Engineer: A lone arginine stands among the acidic residues of this site on aspartate 1-decarboxylase, the target for a nanobody.

The target sequence is: MIRTMMNAKIHRARVTESNLNYVGSITIDSDILEAVDILPNEKVAIVNNNNGARFETYVIAGERGSGKICLNGAASRLVEVGDVVIIMTYAQLNEEEIKNHAPKVAVMNEDNVIIEMIHEKENTIVL

The starting nanobody is: EVQLVESGGGVVQPGRSLRLSCAASGFYIQYITMHWVRQAPGKGLEWIGNIYVRGDTEYNPSLKSLVTISRDDSTNTLYLQMNSLRAEDTAIYYCARISYGAKSIRDFGPEDFSWGKGTLVTVSS

Modelled complex:
Amino acid sequence: MIRTMMNAKIHRARVTESNLNYVGSITIDSDILEAVDILPNEKVAIVNNNNGARFETYVIAGERGSGKICLNGAASRLVEVGDVVIIMTYAQLNEEEIKNHAPKVAVMNEDNVIIEMIHEKENTIVL
Amino acid sequence: EVQLVESGGGVVQPGRSLRLSCAASGFYIQYITMHWVRQAPGKGLEWIGNIYVRGDTEYNPSLKSLVTISRDDSTNTLYLQMNSLRAEDTAIYYCARISYGAKSIRDFGPEDFSWGKGTLVTVSS
Repeated sequence: MIRTMMNAKIHRARVTESNLNYVGSITIDSDILEAVDILPNEKVAIVNNNNGARFETYVIAGERGSGKICLNGAASRLVEVGDVVIIMTYAQLNEEEIKNHAPKVAVMNEDNVIIEMIHEKENTIVL
Repeated sequence: EVQLVESGGGVVQPGRSLRLSCAASGFYIQYITMHWVRQAPGKGLEWIGNIYVRGDTEYNPSLKSLVTISRDDSTNTLYLQMNSLRAEDTAIYYCARISYGAKSIRDFGPEDFSWGKGTLVTVSS
């Protein structure tokens, strides 16, 4: 049996830019992407805590260390700069892969610095 | 608060090796690209190299054979190993992280980086 499991989460990142005149995507600081193991072109689900919008797009790699979180194209209509978002990936796992699955959750501060990495402690409630 | 403290500098003879340290606090060096730069007397900043989040490194081509960057995630410390030191390697050495919208450390502005105070290396006989 294959189940869809949460694989990575960037929790409470702040939107730094929006760019209507670009292809629909999200640009994310490559250091953040590497920390949570999200790849360029990977599909992400996004929830906007400020307005409740939920949408999906794909990732473009952004400048390392910049803290950049930029919503591009039509997705820019679903955010304002300064909004707090949750960005998630999912993986399709069989029963054996699930047993060894250790999702990564990066908890962000207002400057998009990772202040905590939750790994192997999935019984902790993440708001 | 982000703090970076370099150490390990001093006077060394040409041809010798030296290892510099950078103790970091206020953030985790394993989750951001870290850099070493230097400034020789009367010169601008020169980028030495970086270490990426996944641990791979990139170096200034002119220094590539002489330097190695590493880090110890458990002590939150960045290192610069320098070999075969020459008089031209005399400089103040800084560790740095890019912050705040910078494109590249090579496009330097002081406001674009968090810097340590530096450690002086003097190569002389």

How do they meet?

Analyst: Structures and outcomes alike come from prediction, with no assay behind them. Numbering runs sequentially along each chain. In the binder's CDR1, Tyr28 and Tyr31 cover hydrophobic target residues, and Thr33 hydrogen-bonds to target Asp31. In CDR2, Tyr52 lies against that arginine, target Arg64, while binder Val53 and Arg54 meet a helix.

Engineer: The first step is Y31V, I32K and Y52W. What happens?

Analyst: It is predicted to bind far worse, with no reliable pose. Binder Tyr31 covers target Ala35, Ile114 and Met117, a span valine may be too short for. Charge at binder 32, against target Gly65, or extra bulk against target Arg64 could also hurt. The starting design remains the current lead.

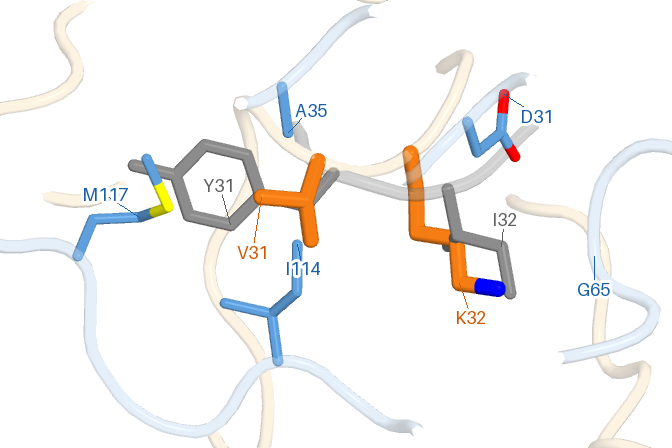
Y31V and I32K near target Ala35, Gly65, Ile114 and Met117, with old side chains gray, new ones orange and target residues blue. Throughout, dashed lines are the polar contacts of just the one model drawn; the text follows the consensus of the predictions, so the two can differ.

Engineer: What about Y52Q with Y100M?

Analyst: This pair is predicted to bind better and becomes the current lead. Binder Gln52 still rests on target Arg64 and adds a hydrogen bond, for which an amide is well suited. In CDR3, Tyr100 only grazes target Gly65 and Ser66, whereas flexible Met100 settles against target Gly67 and Asp111. Binder Ile98 also gains contact with target Gly65. Either mutation could be responsible.

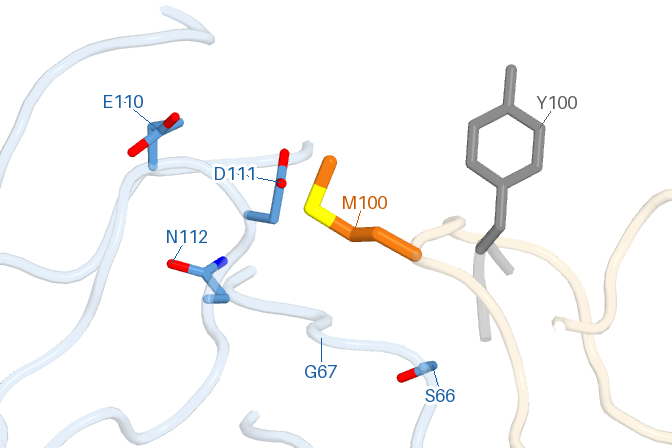
Y100M beside target Ser66, Gly67 and Asp111.

Engineer: And I32V, R54P, R97K and S104R?

Analyst: Predicted binding is far worse, and the placement is uncertain. Binder Arg54 leans on target Glu34 and forms a salt bridge with target Asp37. Proline removes that charge and restricts the backbone, making it a plausible cause among the four.

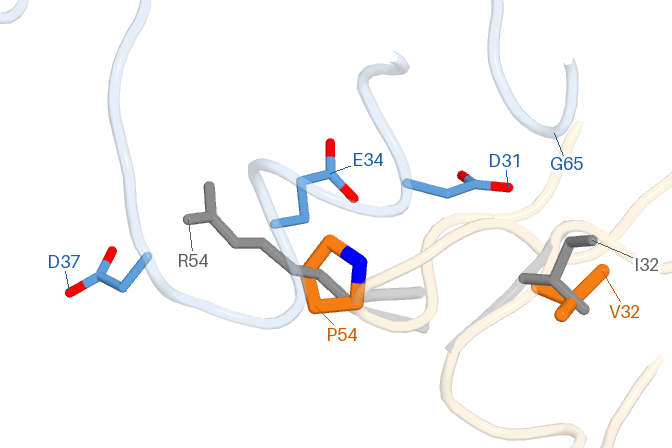
I32V and R54P, overlaid on the earlier pose, near target Glu34, Asp37 and Gly65.

Engineer: How do T33K, A102D and K103M fare?

Analyst: The variant is predicted to bind far worse and finds no convincing pose. Binder Ala102 and Lys103 have little contact, but Thr33 holds target Asp31 through backbone and side-chain hydrogen bonds. Lysine offers a complementary charge, yet may be too long for that geometry.

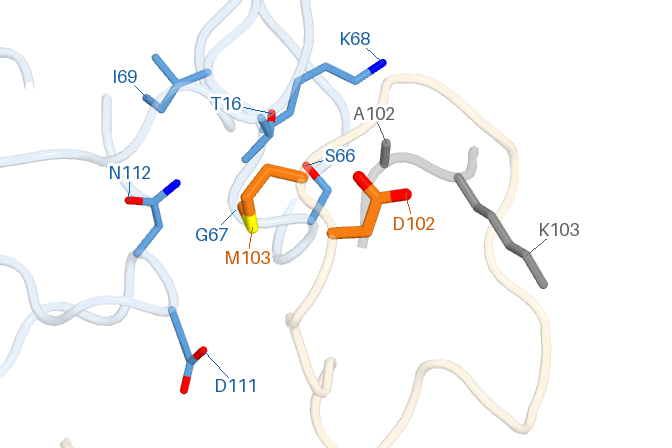
K103M and A102D, placed on the earlier pose, near target Ser66, Gly67, Lys68 and Asp111.

Engineer: What comes of Y28F, G101W and K103N?

Analyst: Far worse predicted binding, without a dependable structure. Binder Gly101 makes a backbone-to-backbone hydrogen bond with target Ser66, a close approach that tryptophan might obstruct. Phenylalanine keeps the ring that binder Tyr28 lays on target Ile115, so it seems a milder change.

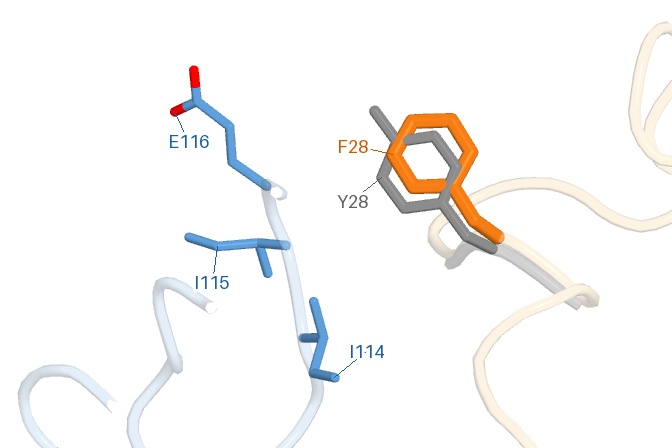
Y28F, superimposed on the earlier pose, beside target Ile114, Ile115 and Glu116.

Engineer: What do I98S and R106K do?

Analyst: Predicted binding is about the same, so the current lead stays. Binder Ser98 touches target Gly65 as isoleucine does, and Lys106 gives up a faint contact with target Glu63. Position 98 apparently does not require a hydrophobic side chain.

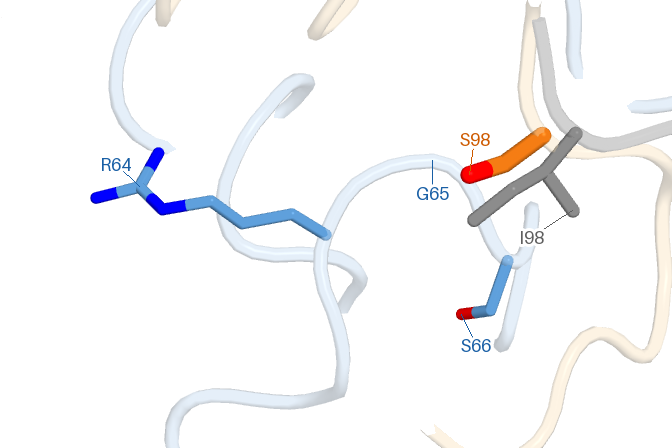
I98S beside target Arg64, Gly65 and Ser66.

Engineer: How about Y28S, Y31F, T33N and Q52E?

Analyst: That design is predicted to bind far worse, and no pose is trustworthy. Four contacting binder positions change together: 28 loses its ring on target Ile115, 31 loses its hydroxyl, and the hydrogen-bond partners of target Asp31 and Arg64 are replaced. Their effects cannot be separated.

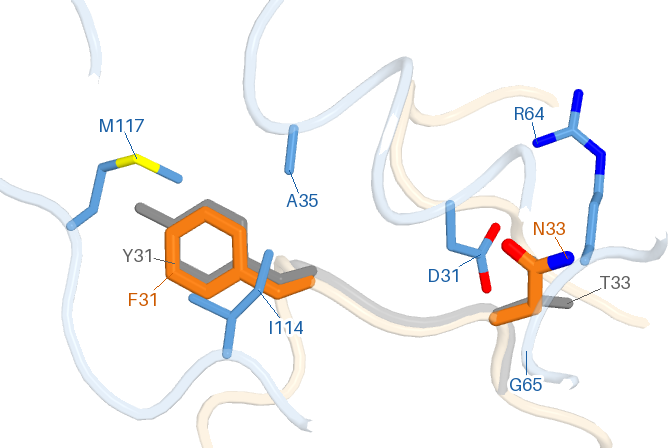
Y31F and T33N, laid over the earlier pose, near target Asp31, Ala35, Ile114 and Met117.

Engineer: And Q52E with V53Y?

Analyst: It too is predicted to bind far worse, with its position unresolved. Binder Val53 fits against target Asp31, Glu34 and Ala35, where tyrosine may crowd the helix. Glutamate could in principle pair with target Arg64, but the acidic surroundings may favor neutral glutamine.

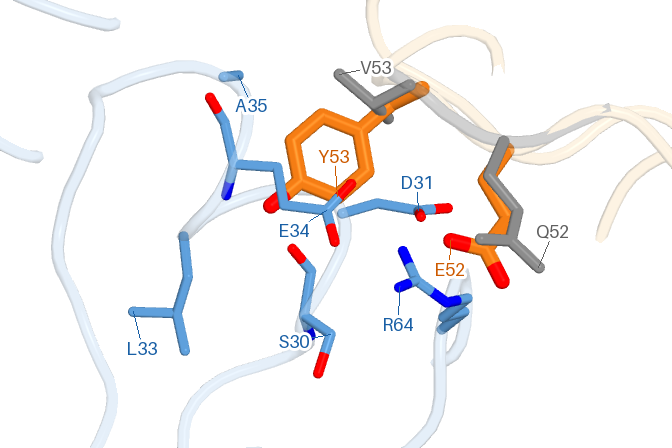
V53Y and Q52E, overlaid on the earlier pose, near target Asp31, Glu34, Ala35 and Arg64.

Engineer: What follows from I98W, M100I and I105T?

Analyst: The prediction is essentially unchanged, and none is carried forward. Binder Trp98 extends beyond target Gly65 to Ser66. Binder Ile100 keeps target Asp111 and trades Gly67 for Val113, while binder Thr105 lacks the backbone hydrogen bond that Ile105 makes to target Glu63. Gains and losses may cancel.

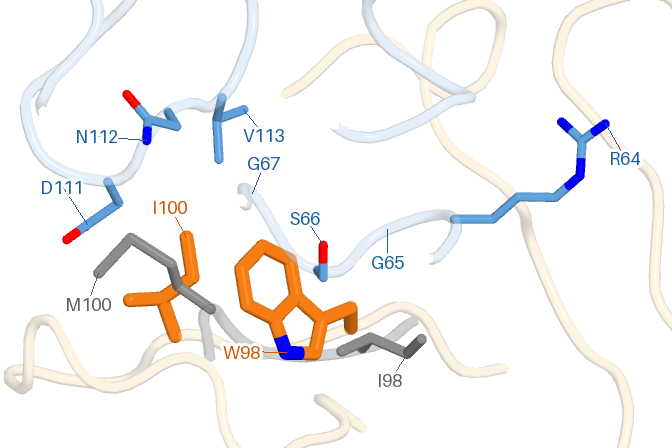
M100I and I98W near target Gly65, Ser66, Asp111 and Val113.

Engineer: The next step is Y31L, I32Y, V53K and I105K. How does it compare?

Analyst: It is predicted to bind far worse, with no settled pose. Binder 31 loses its aromatic ring on the hydrophobic patch, 32 grows against target Gly65, and 53 puts a long, charged chain where compact valine meets the helix. Nearby target acids do not appear enough to make this lysine-bearing combination fit.

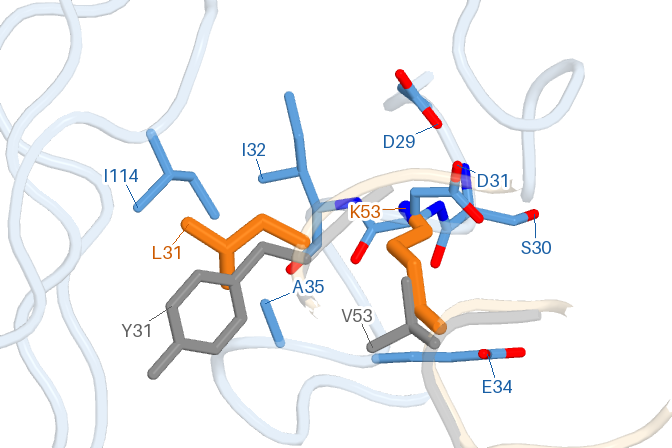
V53K and Y31L, set on the earlier pose, near target Asp31, Glu34, Ala35 and Ile114.

Engineer: What about T33F and R54Q?

Analyst: Modelled binding is far worse, and the complex is uncertain. Phenylalanine lacks the hydroxyl that binder Thr33 offers target Asp31, and glutamine cannot replace the salt bridge from binder Arg54 to target Asp37. Either loss might suffice.

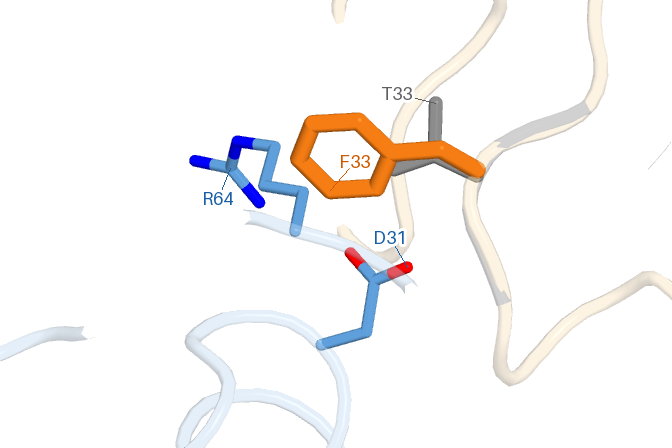
T33F, superimposed on the earlier pose, beside target Asp31 and Arg64.

Engineer: And T33L, R97F, S99K and S104K?

Analyst: These are predicted to bind far worse, again without a credible pose. Binder Arg97, Ser99 and Ser104 only brush the target, so suspicion falls on leucine removing the side-chain bond to target Asp31. The other mutations could still reshape CDR3.

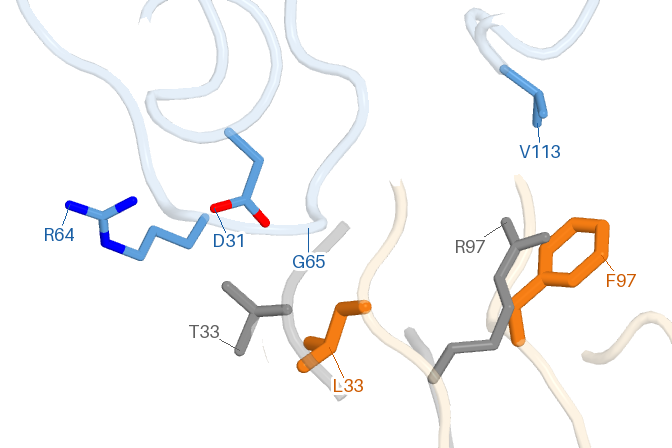
T33L and R97F with target Asp31, Arg64, Gly65 and Val113.

Engineer: How does I98D with I105K turn out?

Analyst: The pair is predicted to bind worse. Binder Asp98 stays on target Gly65, but position 105 loses its backbone bond to target Glu63, and binder Met100 leaves target Asp111. The variant with Thr105 tolerates losing that bond, so the new charges may matter, particularly an acid facing an acidic site.

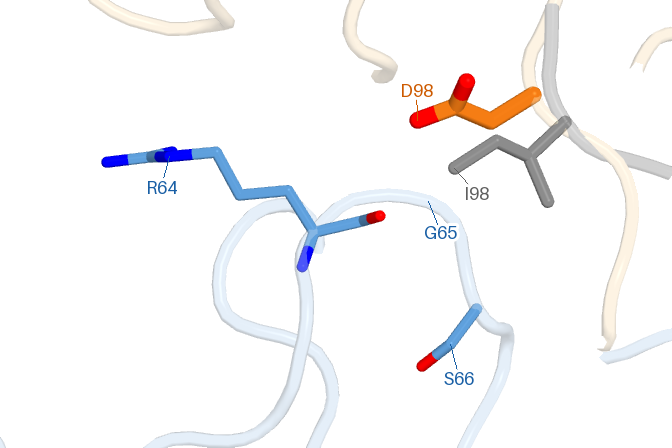
I98D beside target Arg64, Gly65 and Ser66.

Engineer: What happens with R97V, I98E, K103V and S104K?

Analyst: Binding is predicted to be far worse. Binder Glu98 keeps the contact with target Gly65 but brings its negative charge close to target Glu63, suggesting repulsion. The other three mutations also erase light contacts with target Val113 and Glu63.

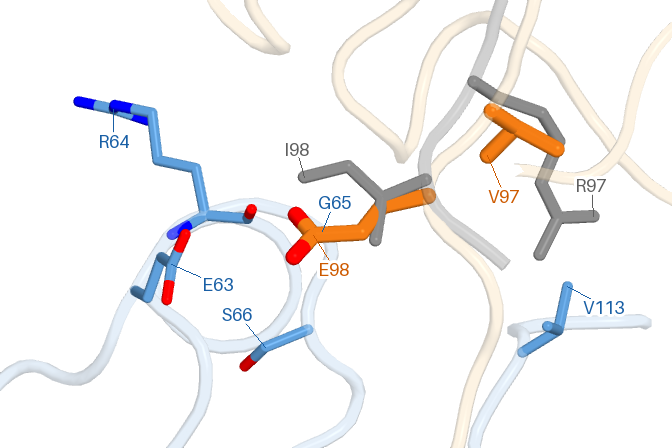
I98E and R97V near target Glu63, Gly65 and Val113.

Engineer: What about Y28F, I98R and F108P?

Analyst: This variant is predicted to bind better and becomes the current lead. Binder Arg98 forms a salt bridge with target Glu63 and lies along target Ser66 as well as Gly65. Binder Phe28 keeps target Ile115, and binder Pro108 newly grazes target Glu63. Elsewhere, binder Thr33 and Met100 pick up target Arg64 and Val113, respectively. No mutation is isolated, but charge at 98 fits the pattern: variants with neutral replacements hold level, those with acids fall, and the one with arginine rises.

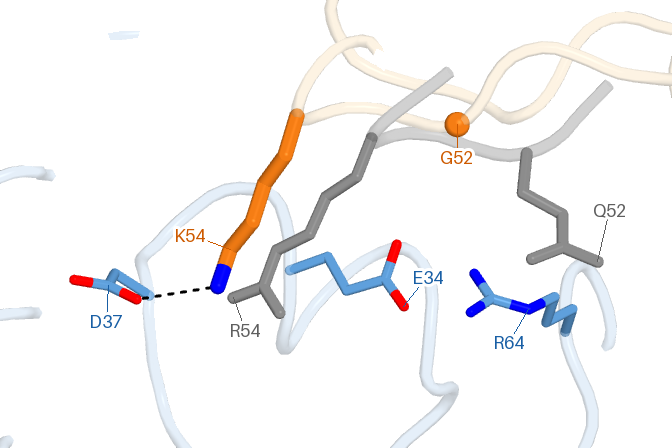
R54K and Q52G near target Glu34, Asp37 and Arg64.

Engineer: Before carrying those forward, how do Q52G, R54K, G101Y and A102S compare with the design bearing just Y52Q and Y100M?

Analyst: That step, which precedes the arginine variant, is predicted to bind far worse, with no reliable pose. Glycine removes binder Gln52's hold on target Arg64, lysine may not match binder Arg54's reach to target Asp37, and binder Tyr101 may obstruct the backbone bond to target Ser66. Those are dropped, and Y28F, I98R and F108P are kept.

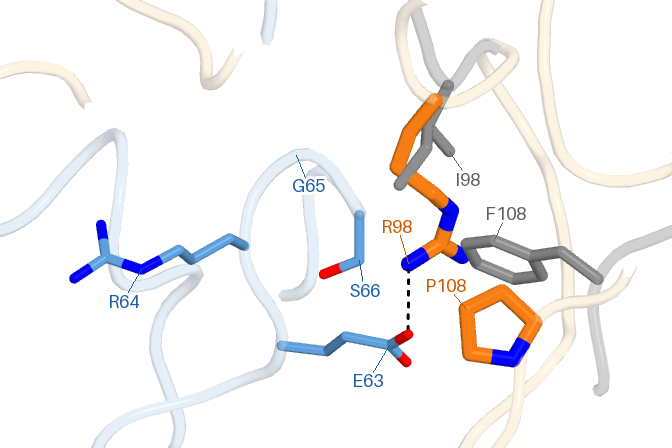
I98R and F108P near target Glu63, Arg64, Gly65 and Ser66.

Engineer: What do I29L, S104N, R106K and D112S do to the current lead?

Analyst: The result is predicted to bind better, and all four are kept. None of these binder positions steadily touches the target before or after, so their own contacts do not explain it. Binder Arg98 gains packing against target Glu63 and a hydrogen bond to the backbone of target Arg64, while binder Thr33 and Met100 lose their added contacts. A shift in loop shape is possible.

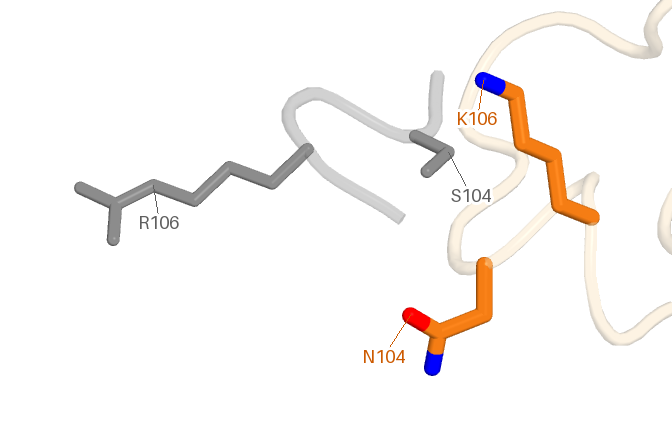
S104N and R106K, with the old binder laid onto the new pose and no target residue near enough to draw.

Engineer: Which design is best overall?

Analyst: That one, which is predicted to bind far better than the start. It carries Y28F, I29L, Y52Q, I98R, Y100M, S104N, R106K, F108P and D112S.

Its sequence is: EVQLVESGGGVVQPGRSLRLSCAASGFFLQYITMHWVRQAPGKGLEWIGNIQVRGDTEYNPSLKSLVTISRDDSTNTLYLQMNSLRAEDTAIYYCARRSMGAKNIKDPGPESFSWGKGTLVTVSS

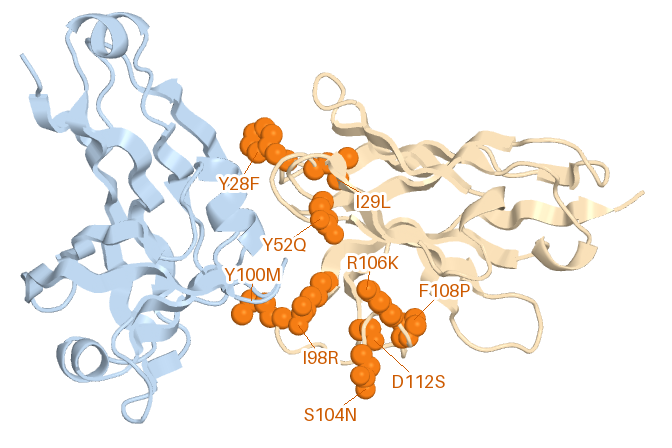
The whole final complex, with the target pale blue, the binder pale orange and side chains that differ from the start as orange spheres.

Engineer: What does this target want from a binder?

Analyst: The predictions favor aromatic rings at binder 28 and 31 over target Ile115, Ile114, Met117 and Ala35, with compact valine at binder 53 against the helix. They favor well-placed partners for the acids: binder Thr33 for target Asp31, binder Arg54 for target Asp37 and binder Arg98 for target Glu63. Neutral glutamine at binder 52 suits target Arg64, methionine or isoleucine at binder 100 rests on target Asp111, and glycine at binder 101 probably leaves room for a close approach. They disfavor acids at binder 52 and 98, bulk at 33, 53 and 101, and replacing Tyr31 or Arg54. Because the mutations come in groups, each preference remains an inference.